Client: The binder covers a mostly helical surface of a GntR family transcriptional regulator from Bacillota. What is that surface like?

Target: MEEQRVGSFRFLIDFSQPLYEQILNQVRSSIAKGEIEMGSKMPSVRDLAQELRMNPNTVMRAYQELERDGLTEKRRGLGTYVTSSSERIASFREQLAMTYIDQFLGQMSSLGLSWEDVQQYIRNRQDGDHEEGGEKA

Starting binder: GEDEIKELIKSLESLREFVESEYEYAKENGGSPKKIKVYEGIIGTLTLLIDFLKDALKNGKKLSPEQLDIVKDIIDAIDDFLALVMALQ

Computed backbone of the complex, before any changes:
């Protein structure tokens, strides 16, 4: 993993793994987390490809998918910009959070660890706190 | 092997400690009830996973490479989800 900076964007790139998904997912995450301001200008395809040592077509594909997400938009003659719509970012953030929840709960289940087991741990912690705080009182 | 399971437990324990700190801060500083409930859920999930791995070590169980990868993927997904939760008001 190597840290790469391009303008205000920071990337952690593992060059032994597919680069398209890393770029796409890290930009998605940075925008969803608010680490990149709304309305910010994206680096040009050429600049990003050069700094990250990537094929320009790969960067272009990632930018196209960001536009399909609603996270970026082209401005004629000026380049690509992060959307100024807080609604679009909030909608994508919610969508991404649901994806992560489905992922870890589904994978917990494949290990035999159910949501009911998680809830039991939460109940036990609450009961233990209750008993410690109120048992003798 | 056993070393890999121990490293995963260390990672999970560190993450749980961090989330517990965020949970207590939120409780003391007027954090939203929804955010507090999410932190509780994450803490419970991490605790269950830690106990699963510790039980495997104690009983000399070998986890398959697939099971170890699943644990790593769970950690990554929880990290990503946590980062989004922390970005919320």

Consultant: It has aromatic and aliphatic side chains, including Y100, F104, M108 and L111, among polar ones such as Q103 and Q107. The binder lays its second and third helices across it. Mutations are always in the binder, and residues numbered above 89 are always the target's. No binder here has been made or tested; structures and binding effects alike are predictions.

Client: Each step modifies the template, the best design so far. Could A77->T weaken the interaction with the target?

Consultant: Unlikely; it is predicted to strengthen it. In the third helix, alanine meets only F104. Threonine also reaches Y100 and Q103 and hydrogen bonds to Q103 and Q107. Its methyl and hydroxyl seem to suit a spot where aromatic rings border polar amides. This becomes the template.

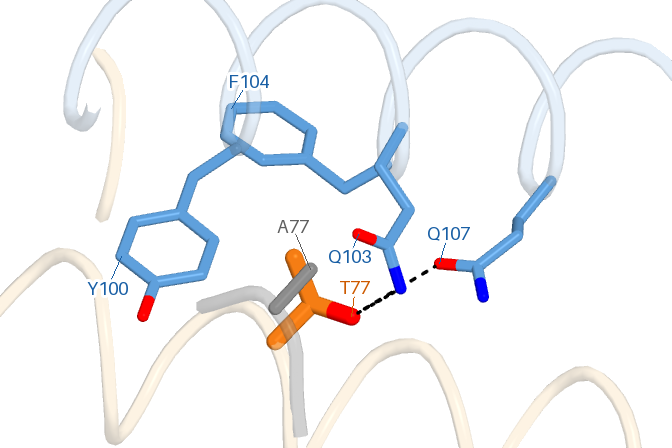
A77->T beside Y100, Q103, F104 and Q107, with the old side chain gray, the new one orange and target residues blue. Only one of the repeated predictions is pictured each time, with dashes for its possible hydrogen bonds; the text goes by what most predictions agree on, which may be fewer bonds.

Client: Would the G44->A variant bind weaker than the template, or stronger?

Consultant: Probably neither; the prediction is roughly equal. This second-helix glycine grazes V118 and I122, while alanine rests against Y121 and I122. The binder's L48 loses L113, perhaps offsetting that gain. The template stays.

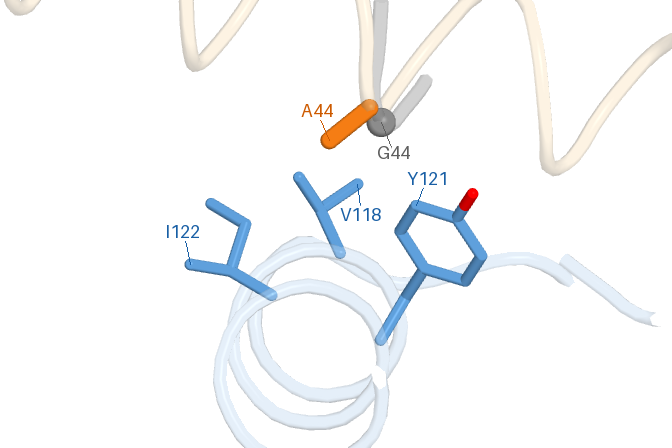
G44->A near the target's V118, Y121 and I122.

Client: Does the D51->N/D80->L/F81->W variant hold on more tightly?

Consultant: Seemingly not; its predicted grip loosens greatly. In the template, D51 hydrogen bonds to Y121, D80 leans on Y100, and F81 nestles among A97, Y100, I101 and F104. The variant has no reliable placement, so there are no new contacts to show which mutation matters. It is dropped.

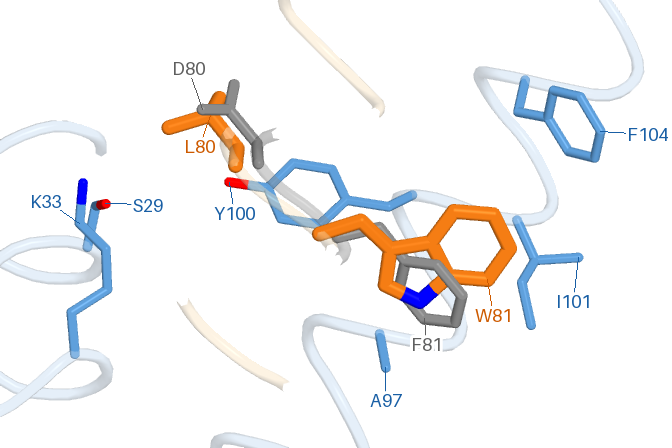
F81->W and D80->L with the target's K33, A97, Y100, I101 and F104.

Client: Say what L84->Y does to the interaction.

Consultant: It loosens the modelled interaction sharply. The third-helix leucine fits among the target's A32, L96, A97 and Y100, whereas the tyrosine variant finds no convincing arrangement. A long, rigid ring with a hydroxyl may not fit there. Leucine stays.

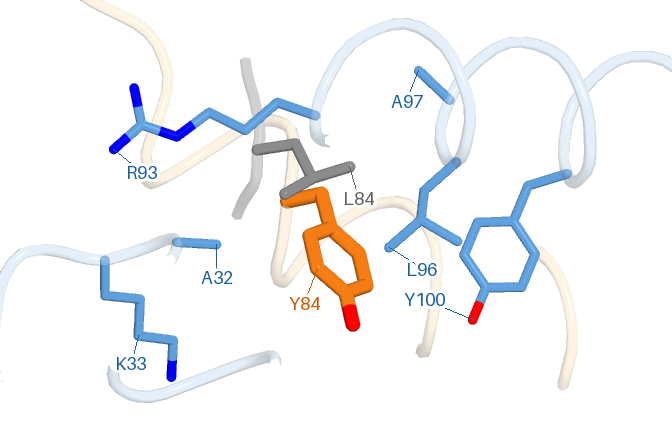
L84->Y among the target's A32, K33, R93, L96, A97 and Y100.

Client: Say whether E20->Q/K58->P/I70->N raises binding.

Consultant: It doesn't; it lowers predicted binding. Neutralizing E20, in the first helix, removes a salt bridge to R125. Residue 70 keeps L111 but loses Q107, and T77 no longer rests against Q103. Residue 58 has no lasting target contact either way, though proline can disrupt a helix. Any of these could contribute, and none is kept.

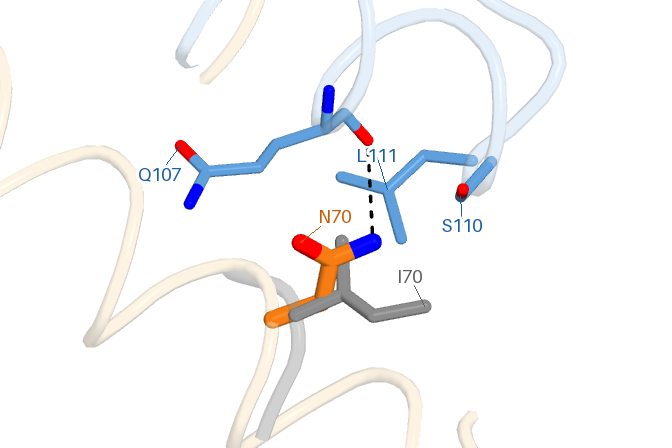
I70->N beside the target's Q107, S110 and L111.

Client: True or false: relative to the template, F81->W alone would favor binding.

Consultant: False; it is expected to disfavor binding heavily. Phenylalanine fits against A97, Y100, I101 and F104, but with tryptophan no dependable complex emerges. The double ring is probably too bulky, which could by itself account for the earlier triple mutant's result. The template stands.

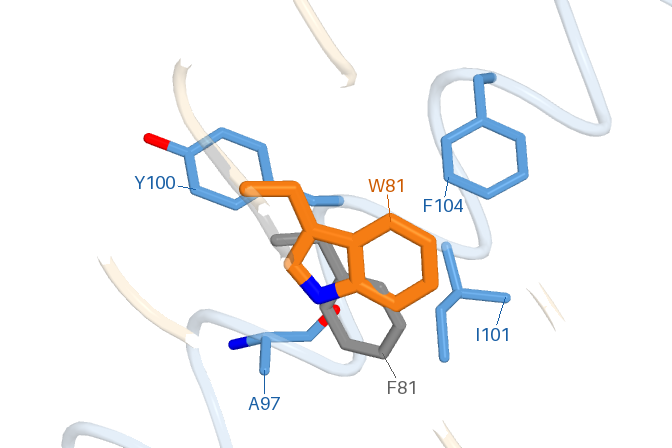
F81->W with the target's A97, Y100, I101 and F104.

Client: Could T77->S/F81->Y/A83->Q weaken the interaction?

Consultant: Yes, the prediction is that it does. Serine retains only F104, giving up threonine's other contacts and hydrogen bonds, so a hydroxyl alone seems insufficient. Y81 keeps phenylalanine's neighbors but brings a polar group into greasy surroundings. Residue 83 still touches the target's K33. The effects can't be separated, and the set is discarded.

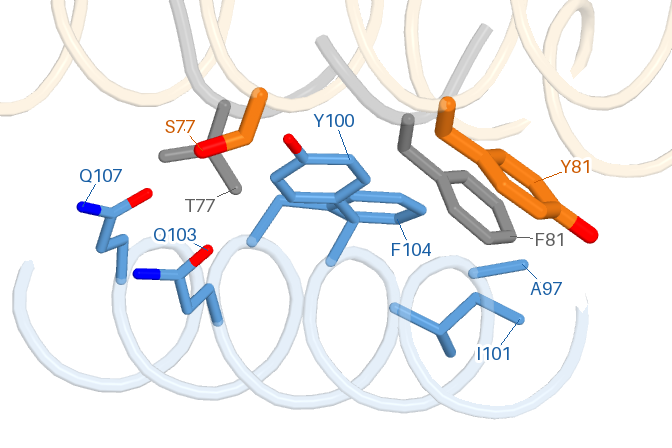
F81->Y and T77->S near the target's Y100, I101, Q103, F104 and Q107.

Client: Would the T77->E variant bind weaker than the template, or stronger?

Consultant: Weaker, by prediction. Glutamate still touches Q103 and F104 and hydrogen bonds to the F104 backbone, but it loses Y100 and the bonds to both glutamines. The binder's I43 picks up R125, apparently without compensating. A long, charged side chain seems less suitable here, so threonine stays.

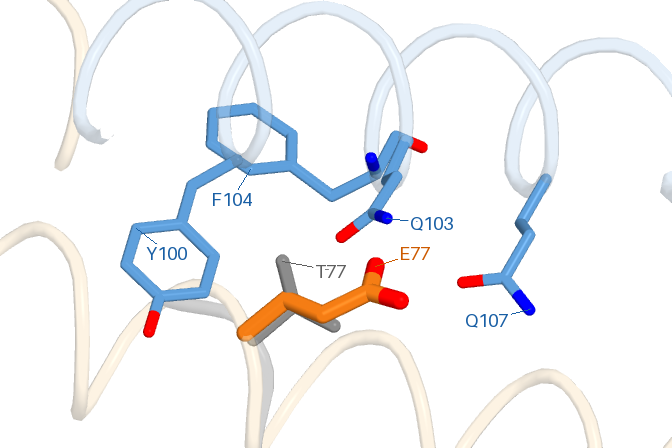
T77->E beside the target's Y100, Q103, F104 and Q107.

Client: Does the G41->I/G44->A variant hold on more tightly?

Consultant: Seemingly yes, in the model. G41, in the second helix, only skims W115, V118 and I122. Isoleucine settles against I101, F104 and W115, while A44 meets V118, Y121 and I122. The binder's K34, V38 and E40 gain contacts too, though L48 loses L113 and T77 its bond to Q107. Since G44->A alone made little difference, isoleucine filling a hydrophobic gap is the likelier cause. Both mutations enter the template.

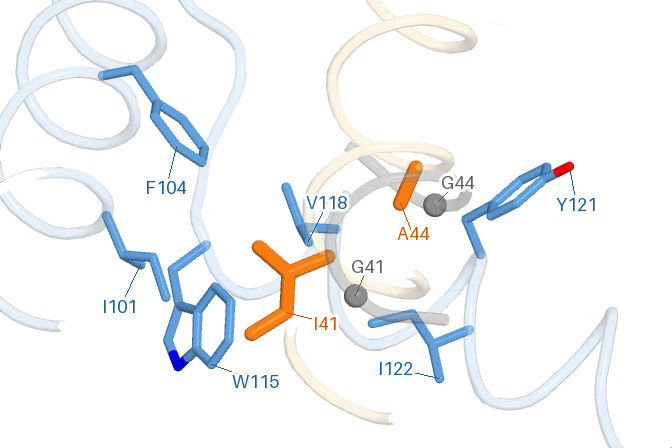
G41->I and G44->A with the target's I101, F104, W115, V118, Y121 and I122.

Client: Say what I74->V/F81->L/L88->M does to the interaction.

Consultant: It tightens the predicted interaction. Residue 74, in the third helix, trades M108 for F104 and keeps Q107. Leucine at 81 reaches the same neighbors as phenylalanine, so a ring appears unnecessary. Loop residue 88 keeps E94 but loses R93, and D80 loses a hydrogen bond to Y100. These contacts don't explain the gain or single out a mutation. All three are carried forward.

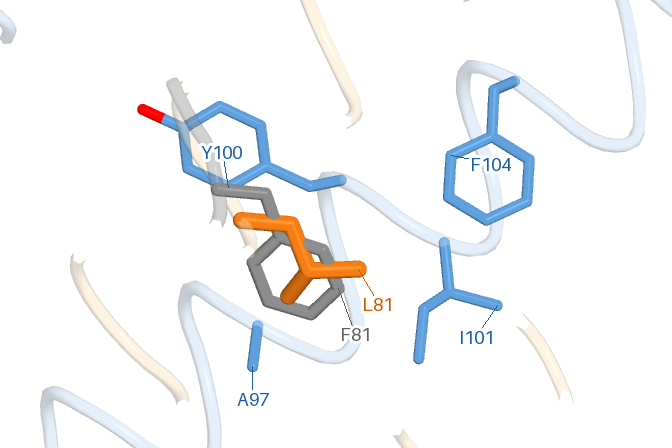
F81->L among the target's A97, Y100, I101 and F104.

Client: Say whether D80->N/L81->I raises binding.

Consultant: It doesn't; computed binding falls. Residue 80 remains against Y100 but loses its charge. Isoleucine, which branches nearer the backbone than leucine, keeps Y100, I101 and F104 and misses A97. The binder's A87 gains a backbone hydrogen bond to R93. Either mutation could be responsible, and the template is unchanged.

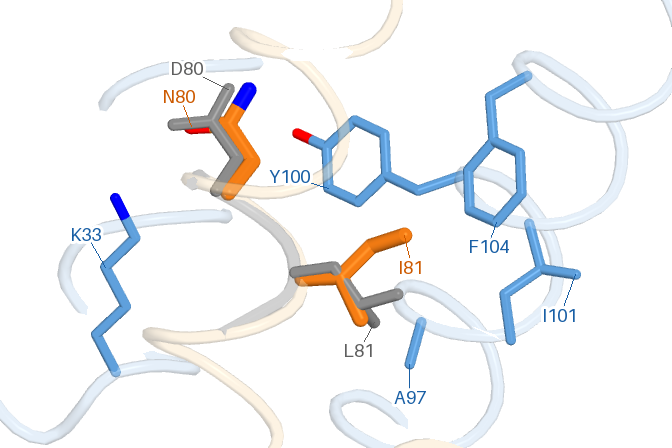
L81->I and D80->N with the target's K33, A97, Y100, I101 and F104.

Client: True or false: E24->D/D73->E/L81->V would favor binding.

Consultant: False; binding is expected to be about the same. Residue 24 loses a faint contact with R125, while the longer E73 turns a glancing touch on Q107 into a hydrogen bond. I41 loses I101. Valine at 81 misses A97 just as isoleucine does, so that loss alone is unlikely to explain the previous step. Gains and losses may cancel, and nothing is adopted.

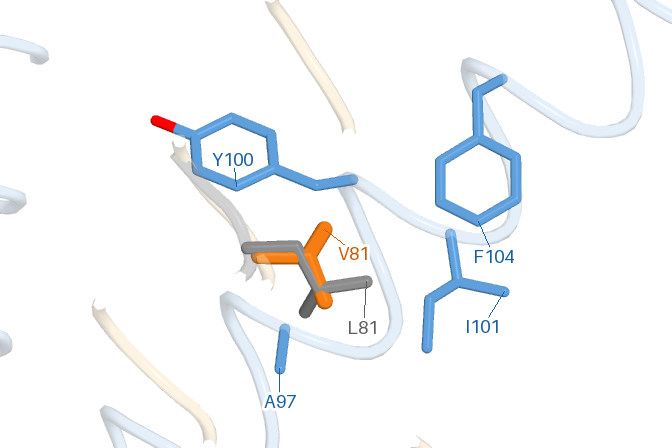
L81->V beside the target's A97, Y100, I101 and F104.

Client: Could E40->T/L81->R/L84->K weaken the interaction?

Consultant: Yes, it likely weakens it severely, and no trustworthy complex is predicted. In the template, E40 touches I122, and the two leucines cover a largely nonpolar patch around A97 and Y100. Burying positive charges there is plausibly costly, especially near the target's K33 and R93, though no mutation is isolated. The template stays.

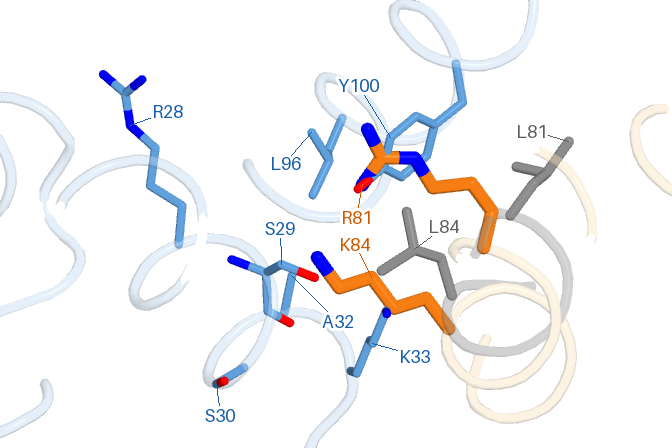
L81->R and L84->K, laid onto the earlier design's pose, near the target's A32, K33, L96 and Y100.

Client: Would the K34->L/I78->L variant bind weaker than the template, or stronger?

Consultant: Probably neither; they are modelled as roughly equal. Leucine at 34 still touches E94 without lysine's salt bridge, which suggests that pairing is dispensable. Residue 78 remains hydrophobic and against F104. V74 gains M108, while V38 and I41 lose I101. Neither mutation is retained.

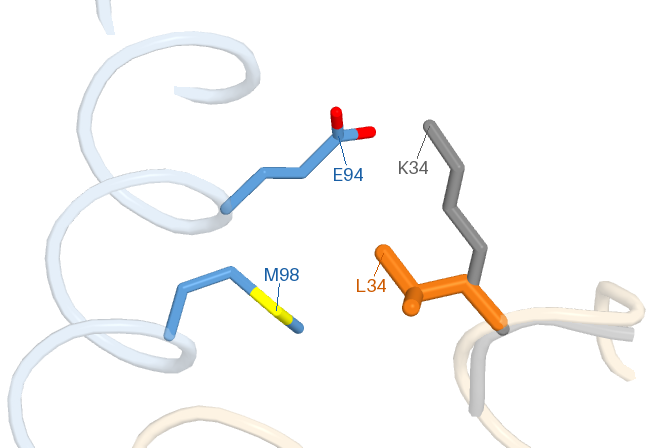
K34->L near the target's E94 and M98.

Client: Does the L48->S/L81->Y/A87->L variant hold on more tightly?

Consultant: Seemingly not; its computed grip loosens. L48, in the second helix, lies against M108, D117 and V118, whereas small, polar serine only brushes M108 and L113. Y81 keeps leucine's neighbors, and L87 adds the target's K33 to R93. Contacts shift both ways elsewhere, including loss of E20's salt bridge. Reduced hydrophobic cover at 48 and the hydroxyl at 81 are both suspects. The variant is set aside.

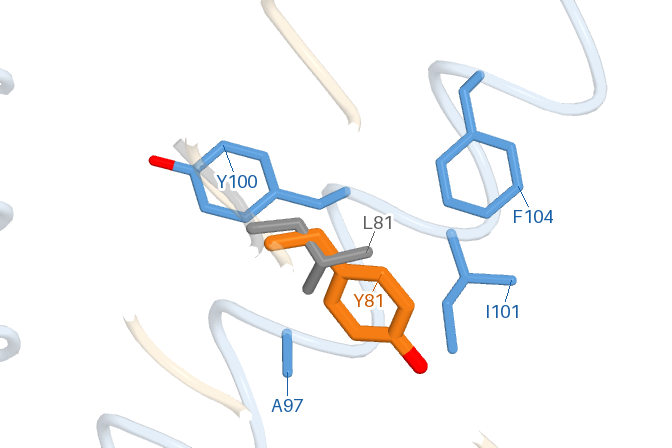
L81->Y among the target's A97, Y100, I101 and F104.

Client: Say what K34->M/I41->R/I78->R does to the interaction.

Consultant: It loosens it, according to the prediction. R41 keeps I101 and reaches M98 but leaves F104 and W115. R78 hardly meets F104, where isoleucine sits snugly. M34 forfeits the salt bridge to E94, but so does leucine with little effect, which points toward the arginines being ill suited to this hydrophobic surface. The template holds.

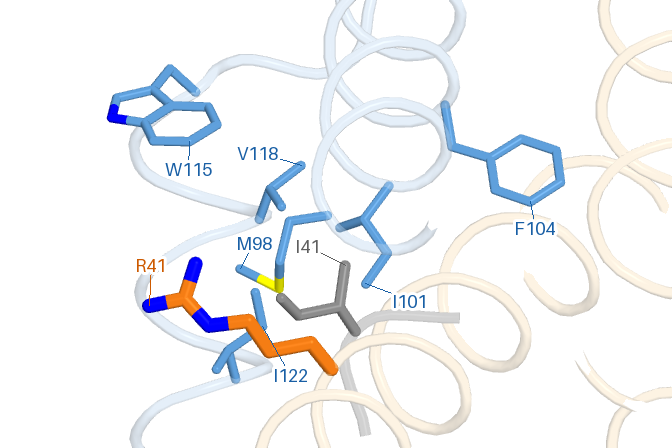
I41->R with the target's M98, I101, F104 and W115.

Client: Say whether E20->D/I41->T/V74->R raises binding.

Consultant: It doesn't; it lowers predicted binding drastically. The shorter D20 no longer pairs with R125. T41 keeps I101 and W115 but loses F104. R74 adds M108 to valine's contacts, yet puts a charge beside nonpolar side chains. E40, F52 and T77 also lose contacts. The damage may be cumulative, and none of these mutations is kept.

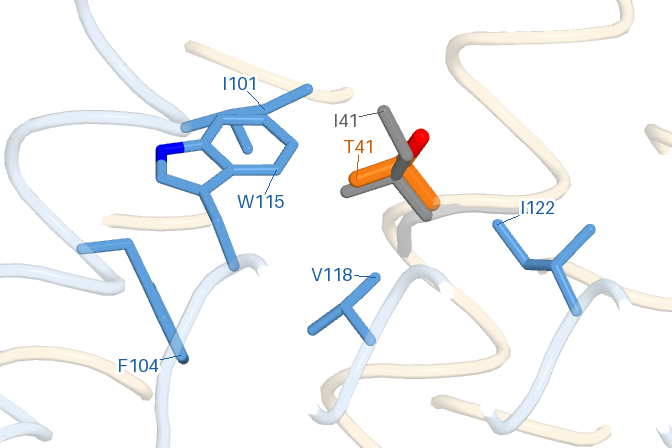
I41->T near the target's I101, F104, W115, V118 and I122.

Client: True or false: I70->T/L84->V would favor binding.

Consultant: False; predicted binding is essentially unaffected. T70 preserves isoleucine's contacts with Q107 and L111. V84 keeps R93 and L96 but withdraws from the target's A32, K33, A97 and Y100. V74 gains M108 as L48 loses it, and A87 adds a backbone hydrogen bond to R93. Position 84 seems to tolerate a smaller nonpolar residue better than a bulky ring. The template stays.

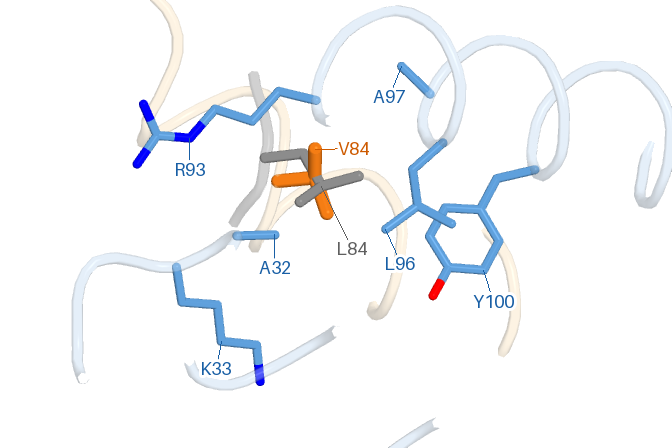
L84->V among the target's A32, K33, R93, L96, A97 and Y100.

Client: Which design is best overall?

Consultant: The one carrying G41->I/G44->A/I74->V/A77->T/F81->L/L88->M. It is predicted to bind far better than the start, with a confidently modelled interface.

Final binder: GEDEIKELIKSLESLREFVESEYEYAKENGGSPKKIKVYEIIIATLTLLIDFLKDALKNGKKLSPEQLDIVKDVIDTIDDLLALVMAMQ

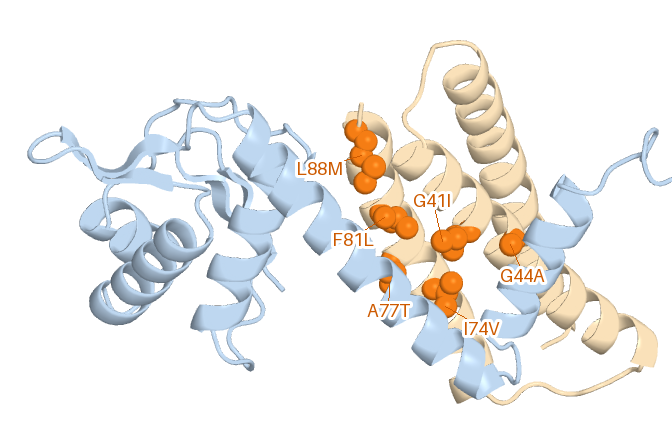
The whole final complex, with the target pale blue, the binder pale orange and side chains that differ from the start as orange spheres.

Client: What does this target want from a binder?

Consultant: The predictions favor hydrophobic cover around F104, supplied by binder positions 41, 74, 78 and 81. They favor isoleucine at 41, reaching I101 and W115 too, and moderate nonpolar side chains at the others. Leucine suits 84, beside L96 and Y100, and 48, against M108 and V118. At 77 they favor threonine, which combines aromatic contact with a hydrogen bond to Q103. E20's pairing with R125 looks worth keeping, though it is never changed alone.

The clearest things to avoid are tryptophan at 81, tyrosine at 84 and glutamate at 77. Less certainly, because they come with other mutations, the predictions also disfavor tyrosine at 81, small polar residues at 41 or 48, and positive charges at 41, 74, 78, 81 or 84.